# Fitting a helical minibinder to 7,8-dihydroneopterin aldolase

A surface that mixes small hydrophobic side chains with polar groups poses a chemical problem: a binder must cover the greasy spots while compensating each polar group that it takes away from water. This site on 7,8-dihydroneopterin aldolase from Bacteroidales was such a surface, with valines among histidines, asparagines and charged residues, spread over strands, loops and a helix.

Target sequence: MQFLELKEMVFHAHHGVMEQERKVGNTYVLDLKIHFDFYKAVNTDNLNDSINYISIYELVKKEMAVPSHLIENIAGRIIRRIQIDFPKIKQIELRLAKKNPPFGGGDIKEVAVFIRK

Starting minibinder, 90 residues: MSEKFEKYLKFLKNAVKKRVENFKWIIRRLERTGNLTEEKRKKHLKILKRFLRNYVKWGAKEYGVTKEEEKEGYKELQKWLEKALKEFDQ

The two are predicted to dock like this:
């Protein structure tokens, strides 16, 4: 059970189907667990035997900057890109939440999707 | 006060509530993790104020209020924001 965790990455972005969401924007929080074998890096202290979490963060930041209508679409794009750029990753757990989404008929603290792939 | 303007003010008040909640969450997280700096507080405050200005502009068109009503809505929003921030800083 080995994973690298990037926890509570905060982004301000303009995703959503509503014009209000695209014009005004909203706050998003993303949690990520990446499962891969880094036991070699435990002994070698060599970044090449692990995964640079800064590279993962920059990838996520870039994808979050591209507007989508659905948060599951954003989540899917991020997972696909990580799998392509880091083929040694065995499993990805991603949670993406939109905080306090605009909703005229109700009051929801957040809407979130979770994907394990 | 017109019915349109009353609805516009309700919209703005809810926007302040929601966006201040997000701001508080971000600031408290930074405090808990030992990562809060004056620079980061100012950055997130600027982002909060930008969101609220966008609500004022977009809401004015959506609710069909006059330019004068938009100015009054902005003044009310600033009062609500200042009160919420003062209470949070206590």

All structures here were computational predictions, and all outcomes were calculated from their interfaces rather than measured. Each mutant was made from the parent, the best design up to that point, and compared with it. Residues belong to the binder unless identified as the target's.

## The contact faces of helices 1 and 2

The first mutant combined Arg19→Leu in helix 1 with Asn54→Val in helix 2, and predicted affinity decreased sharply. Arg19 had hydrogen-bonded to target Asn26, while Asn54 had rested against target Val24. A leucine side chain cannot make that bond, but the mutant could not be placed reliably on the target, and neither swap could be blamed alone.

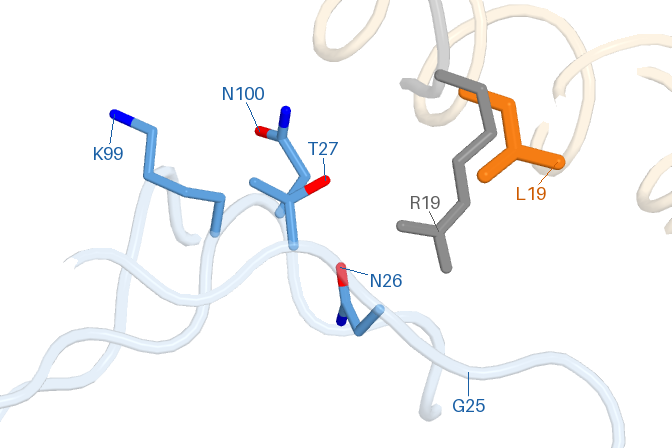
Arg19→Leu near target Gly25, Asn26 and Asn100, with the old side chain in gray, the new one in orange and target residues in blue. In every panel, a dashed line is a polar contact in that particular model; the text follows the consensus of the predictions, so the two can differ.

On its own, Asn54→Trp was predicted to diminish binding. The bulky indole may have been hard to accommodate beside target Val24, although the modelled complex was too uncertain to show this.

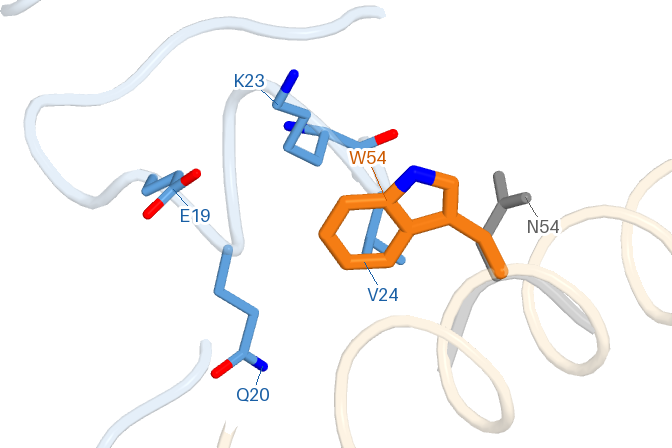
Asn54→Trp, laid onto the parent's pose, beside target Glu19, Gln20, Lys23 and Val24.

In helix 1, Glu21→Asn with Trp25→Ile was predicted to be very harmful. Glu21 had hydrogen-bonded to target Asn100, and Trp25 had covered the target's strand residues Glu8, Val10 and Val29. No dependable binding geometry emerged, but the smaller replacements may have lacked the reach for those contacts.

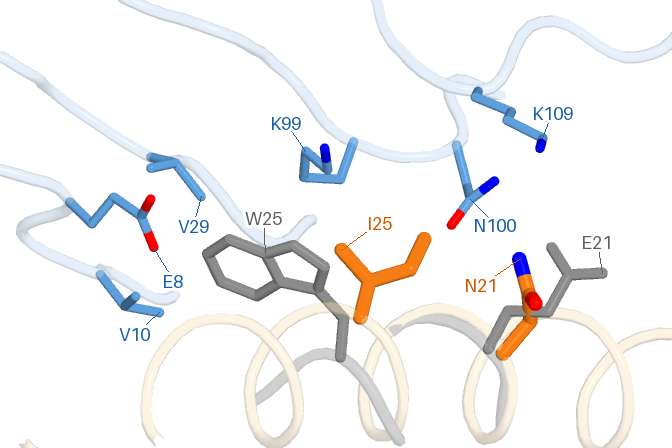
Trp25→Ile and Glu21→Asn, with target Glu8, Val10, Val29 and Asn100.

A large decrease in predicted affinity followed His44→Phe in helix 2. His44 had only grazed target His12, and the mutant's placement was uncertain, so the contacts did not explain an effect of this size.

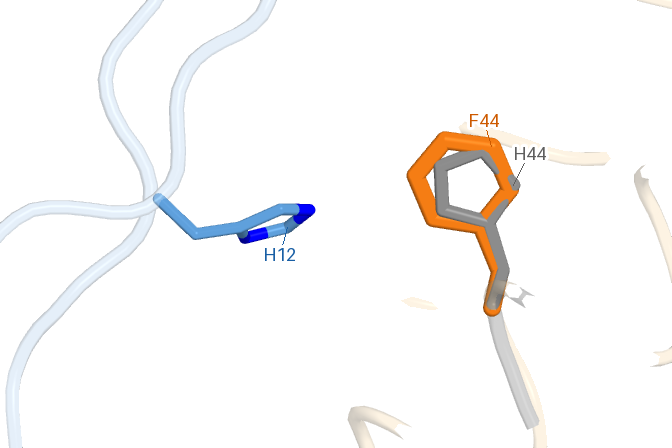
His44→Phe, laid onto the parent's pose, next to target His12.

Lys13→Arg in helix 1 was predicted to be harmless, leaving binding about the same. The swap preserved the positive charge, and neither side chain touched the target consistently. The starting design remained the parent.

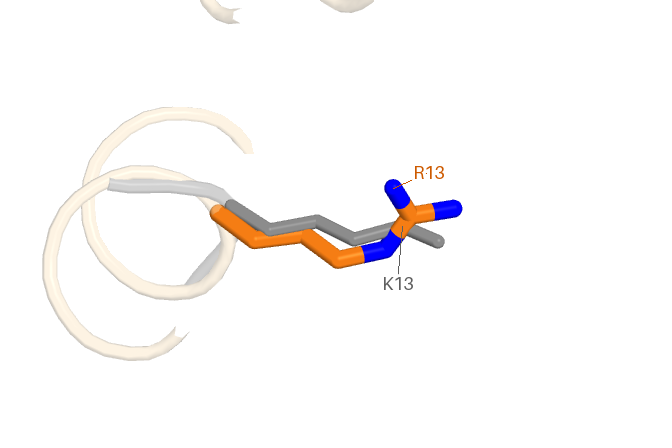
Lys13→Arg, with no target residue close enough to be drawn.

## Around target Val24 and Gly25

Tyr55→Ala in helix 2 was predicted to boost binding greatly. Alanine still touched target Val24, as tyrosine had, but contacts shifted along helix 1. Asn22 gained a hydrogen bond to target Asn26 and contact with target Thr27, while Arg19 lost its bond to that same asparagine. Trp25 traded contact with target Glu8 for target Lys99. Removing the large ring plausibly let the binder settle into a better fit, so that one swap acted well beyond its own position. This mutant became the parent.

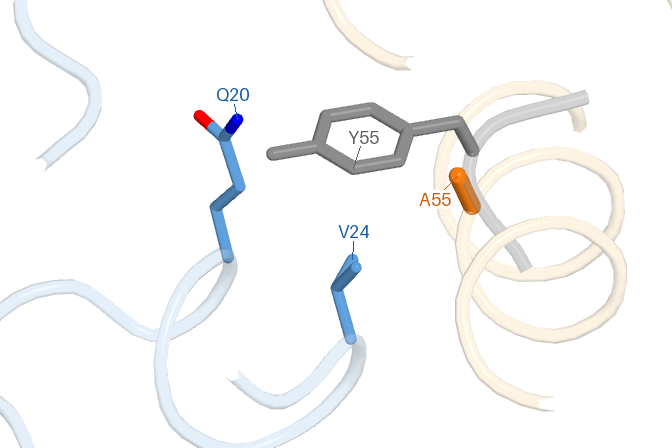
Tyr55→Ala beside target Gln20 and Val24.

With Arg19→Tyr in helix 1, predicted affinity increased. Arg19 had by then been hydrogen-bonding to the backbone of target Gly25. Tyrosine kept that bond and also leaned on target Val24, although Phe51 lost contact with target His14 and Val24. Added packing with the polar contact intact may have outweighed those losses. Tyr19 was carried forward with Ala55.

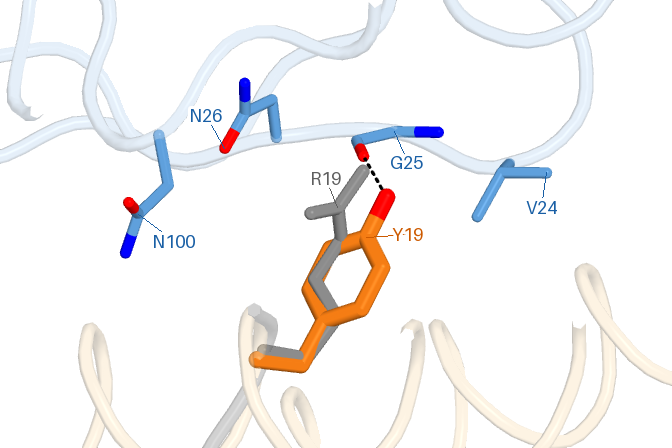
Arg19→Tyr, with target Val24, Gly25 and Asn26.

Pairing His44→Gln with the reversion Ala55→Tyr, both in helix 2, was predicted to diminish binding severely. In the parent, His44 hydrogen-bonded to target His12 and Ala55 touched target Val24. The mutant gave no trustworthy model of the complex. Renewed crowding at position 55 would fit the earlier result, though losing the histidine may also have mattered.

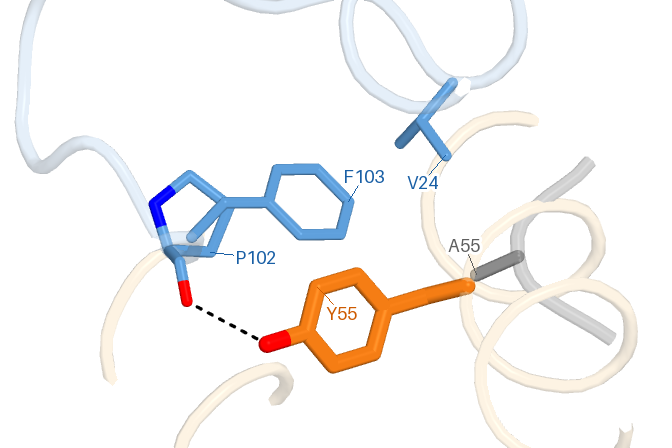
Ala55→Tyr near target Val24, Pro102 and Phe103.

Ile26→Leu in helix 1 and Asn54→Ile in helix 2 together decreased predicted affinity by a wide margin. Leu26 retained contact with target Val10, and Ile54 with target Val24. However, Asn54's hydrogen bond to the backbone of target Val24 disappeared, as did the bond from His44 to target His12. Hydrophobic contact was apparently a poor substitute for these polar links, though the two swaps were not separated.

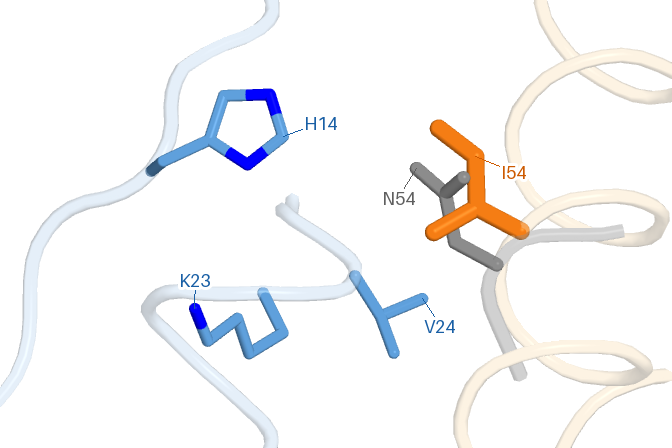
Asn54→Ile, with target His14, Lys23 and Val24.

## The target's helix and neighboring loops

Phe11→Asp in helix 1 was predicted to be harmful. The phenyl ring had lain against target Gln20, whereas aspartate found no lasting partner. Among other shifts, Asn14 and Lys18 gained contacts with target Pro102, but the backbone hydrogen bond between Lys18 and target Asn100 was lost, along with Arg29's contact with target Glu8 and Trp58's with target Glu19. The ring may have helped to steady the wider interface.

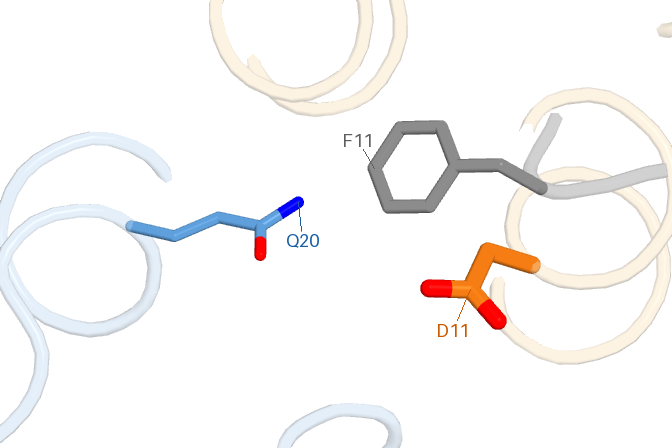
Phe11→Asp beside target Gln20.

When Tyr19→Trp and Asn22→Ser were combined in helix 1, predicted affinity decreased steeply. Trp19 still met target Val24 but made no bond to target Gly25. Ser22 kept the hydrogen bond to target Asn100 while giving up target Asn26 and Thr27, and Glu21 lost its own bond to target Asn100. Serine was probably too short to bridge the two target asparagines, but either swap could have contributed.

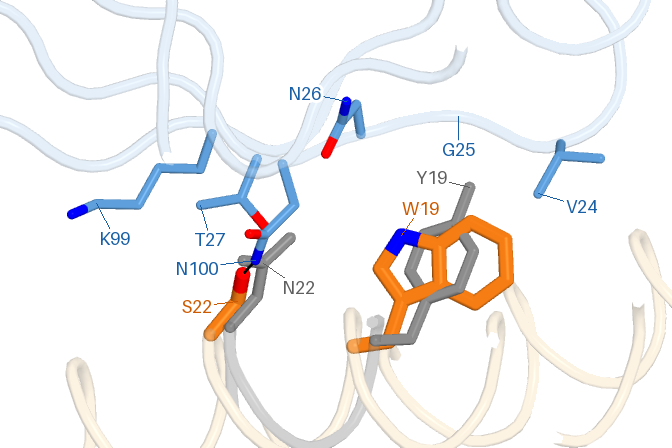
Asn22→Ser and Tyr19→Trp among target Val24, Gly25, Asn26, Thr27 and Asn100.

The single swap Asn54→His in helix 2 was predicted to diminish binding. Histidine preserved both the packing and the backbone hydrogen bond at target Val24, and even added a bond to the backbone of target Lys23. The contacts therefore did not account for the outcome: an extra hydrogen bond was no guarantee of a better design.

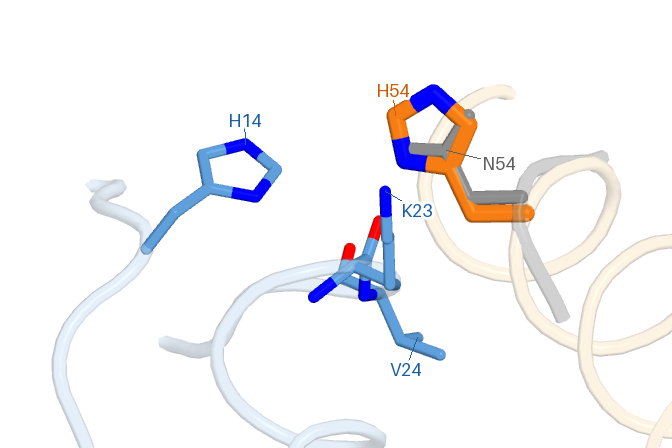
Asn54→His near target His14, Lys23 and Val24.

Also in helix 2, Phe51→Met with Ala55→Leu was predicted to be strongly harmful. Met51 kept contact with target His12 and Asn26 but exchanged target Gly25 for Val24. Leu55 touched that valine and also reached target Phe103. Despite further new contacts along helix 1, Asn54 lost its bond to the target backbone and Trp58 parted from target Lys23. Bulk at position 55 may again have disturbed the fit, although methionine's share was unknown.

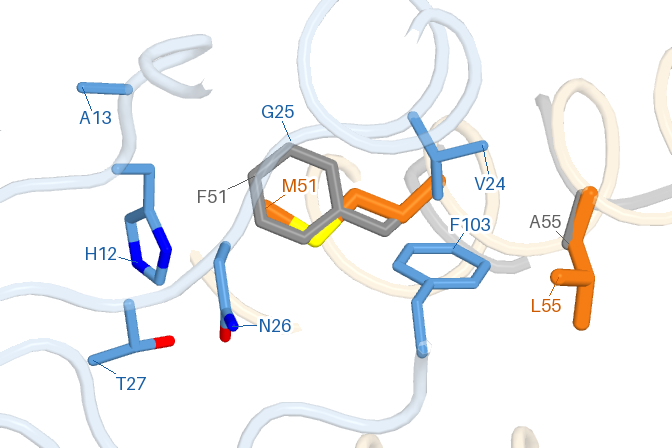
Phe51→Met and Ala55→Leu, with target His12, Val24, Gly25, Asn26 and Phe103.

## Across the target's strands and their borders

Two swaps in helix 1, Tyr19→Lys and Arg29→Lys, were together predicted to be helpful. Lys19 kept the hydrogen bond to the backbone of target Gly25 and released target Val24, which Phe51 touched once more. Lys29 held arginine's contact with target Glu8 and added target Val10. Asn22 gained contact with target Lys99, while the backbone bond between Lys18 and target Asn100 was lost. The slender lysines may have let their neighbors pack better, but neither could be credited alone. Both passed into the new parent.

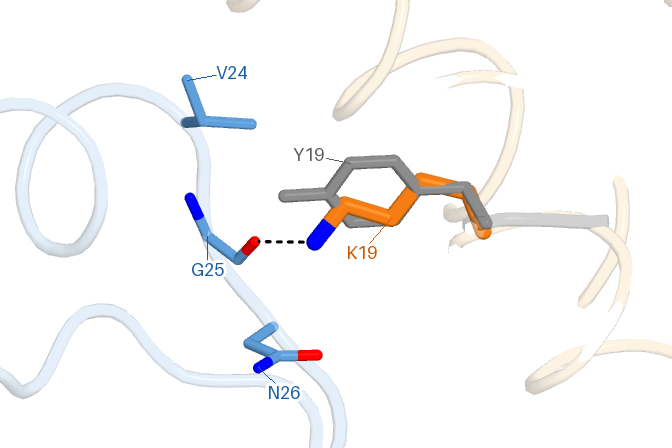
Tyr19→Lys beside target Val24, Gly25 and Asn26.

Asn22→Gln in helix 1 plus Asn54→Ser in helix 2 was predicted to diminish binding drastically. Asn22 had bridged target Asn26 and Asn100, and in this parent Asn54 bonded to the backbone of target Lys23 and Val24. The mutant's binding mode was unresolved. Because both replacements were polar, the result suggested that side-chain length mattered at one or both positions.

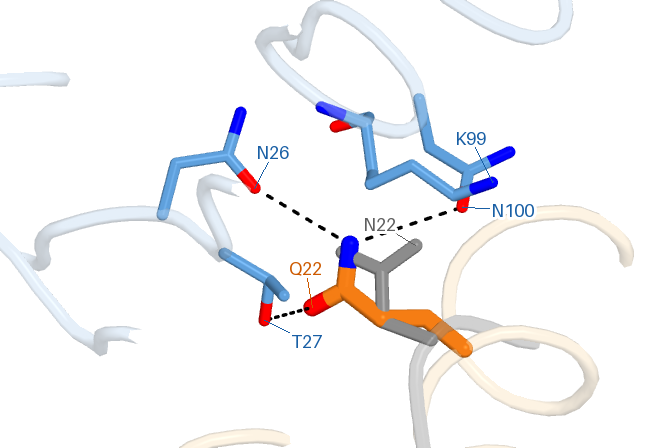
Asn22→Gln, with target Asn26, Thr27, Lys99 and Asn100.

The mutant with Lys18→Gln in helix 1 and Ile47→Arg in helix 2 showed decreased predicted affinity. Gln18 stayed against target Asn100 and formed a backbone hydrogen bond with it, but lacked lysine's bond to the backbone of target Pro101. Arg47 touched target His12 as isoleucine had, and Asn22 lost target Lys99. Removing a charge from one position or adding it to the other could have been costly.

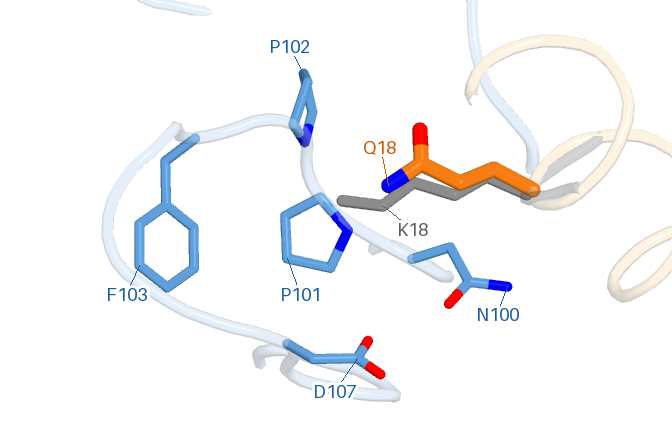
Lys18→Gln near target Asn100, Pro101, Pro102 and Asp107.

Phe51→Thr together with Trp58→His, both in helix 2, was predicted to be harmful. Thr51 still reached target His12 and Val24, but no longer target His14, Gly25 or Asn26. His58 kept tryptophan's partners, target Glu19, Gln20 and Lys23. Elsewhere, Asn22, Trp25 and His44 lost their respective interactions with target Lys99, Glu8 and His12. The smaller side chains probably covered the surface less well.

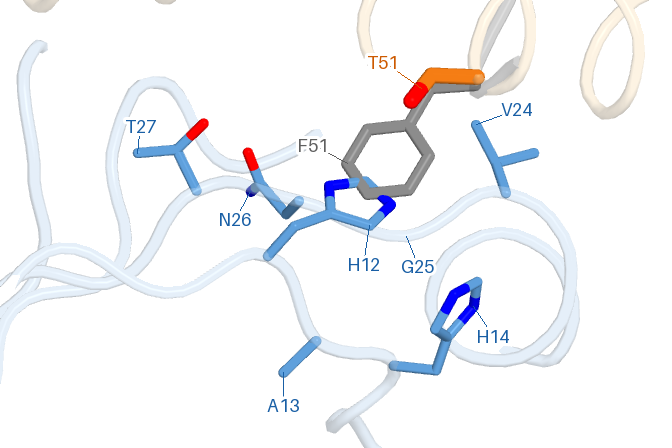
Phe51→Thr among target His12, His14, Val24, Gly25 and Asn26.

## The interface as a whole

The best design overall carried Arg19→Lys, Arg29→Lys and Tyr55→Ala. Its predicted affinity was far above that of the starting design, and its interface was modelled with confidence.

Final sequence: MSEKFEKYLKFLKNAVKKKVENFKWIIRKLERTGNLTEEKRKKHLKILKRFLRNAVKWGAKEYGVTKEEEKEGYKELQKWLEKALKEFDQ

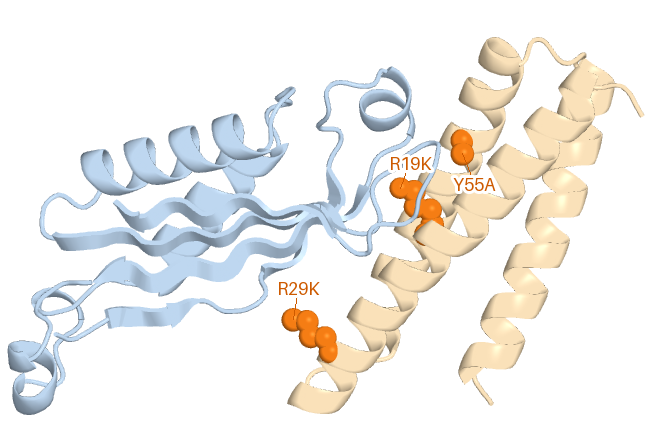
The final complex, with the target in pale blue, the binder in pale orange and the side chains that differ from the start as orange spheres.

On helix 1, the predictions favored broad packing next to well-placed polar groups. Trp25, Ile26 and Lys29 covered the strand surface around target Val10, and aromatic Phe11 lay against target Gln20. Asn22 bridged target Asn26 and Asn100, with Lys18 and Glu21 also engaging the latter, and Lys17 formed a salt bridge to target Asp107. Position 19 suited a side chain, such as lysine or tyrosine, that could hydrogen-bond to the backbone of target Gly25.

On helix 2, the predictions favored a small residue at position 55, the largest gain traced to a single swap. Beside it, asparagine at position 54 met both the side chain and the backbone of target Val24. The large aromatics Phe51 and Trp58 supplied broad coverage, while His44 and Ile47 engaged target His12.

The predictions argued against bulk at position 55, tryptophan or histidine at 54, phenylalanine at 44 and aspartate at 11. Less directly, since the evidence came from paired swaps, they also discouraged resizing Asn22 or shrinking the aromatics at 25, 51 and 58.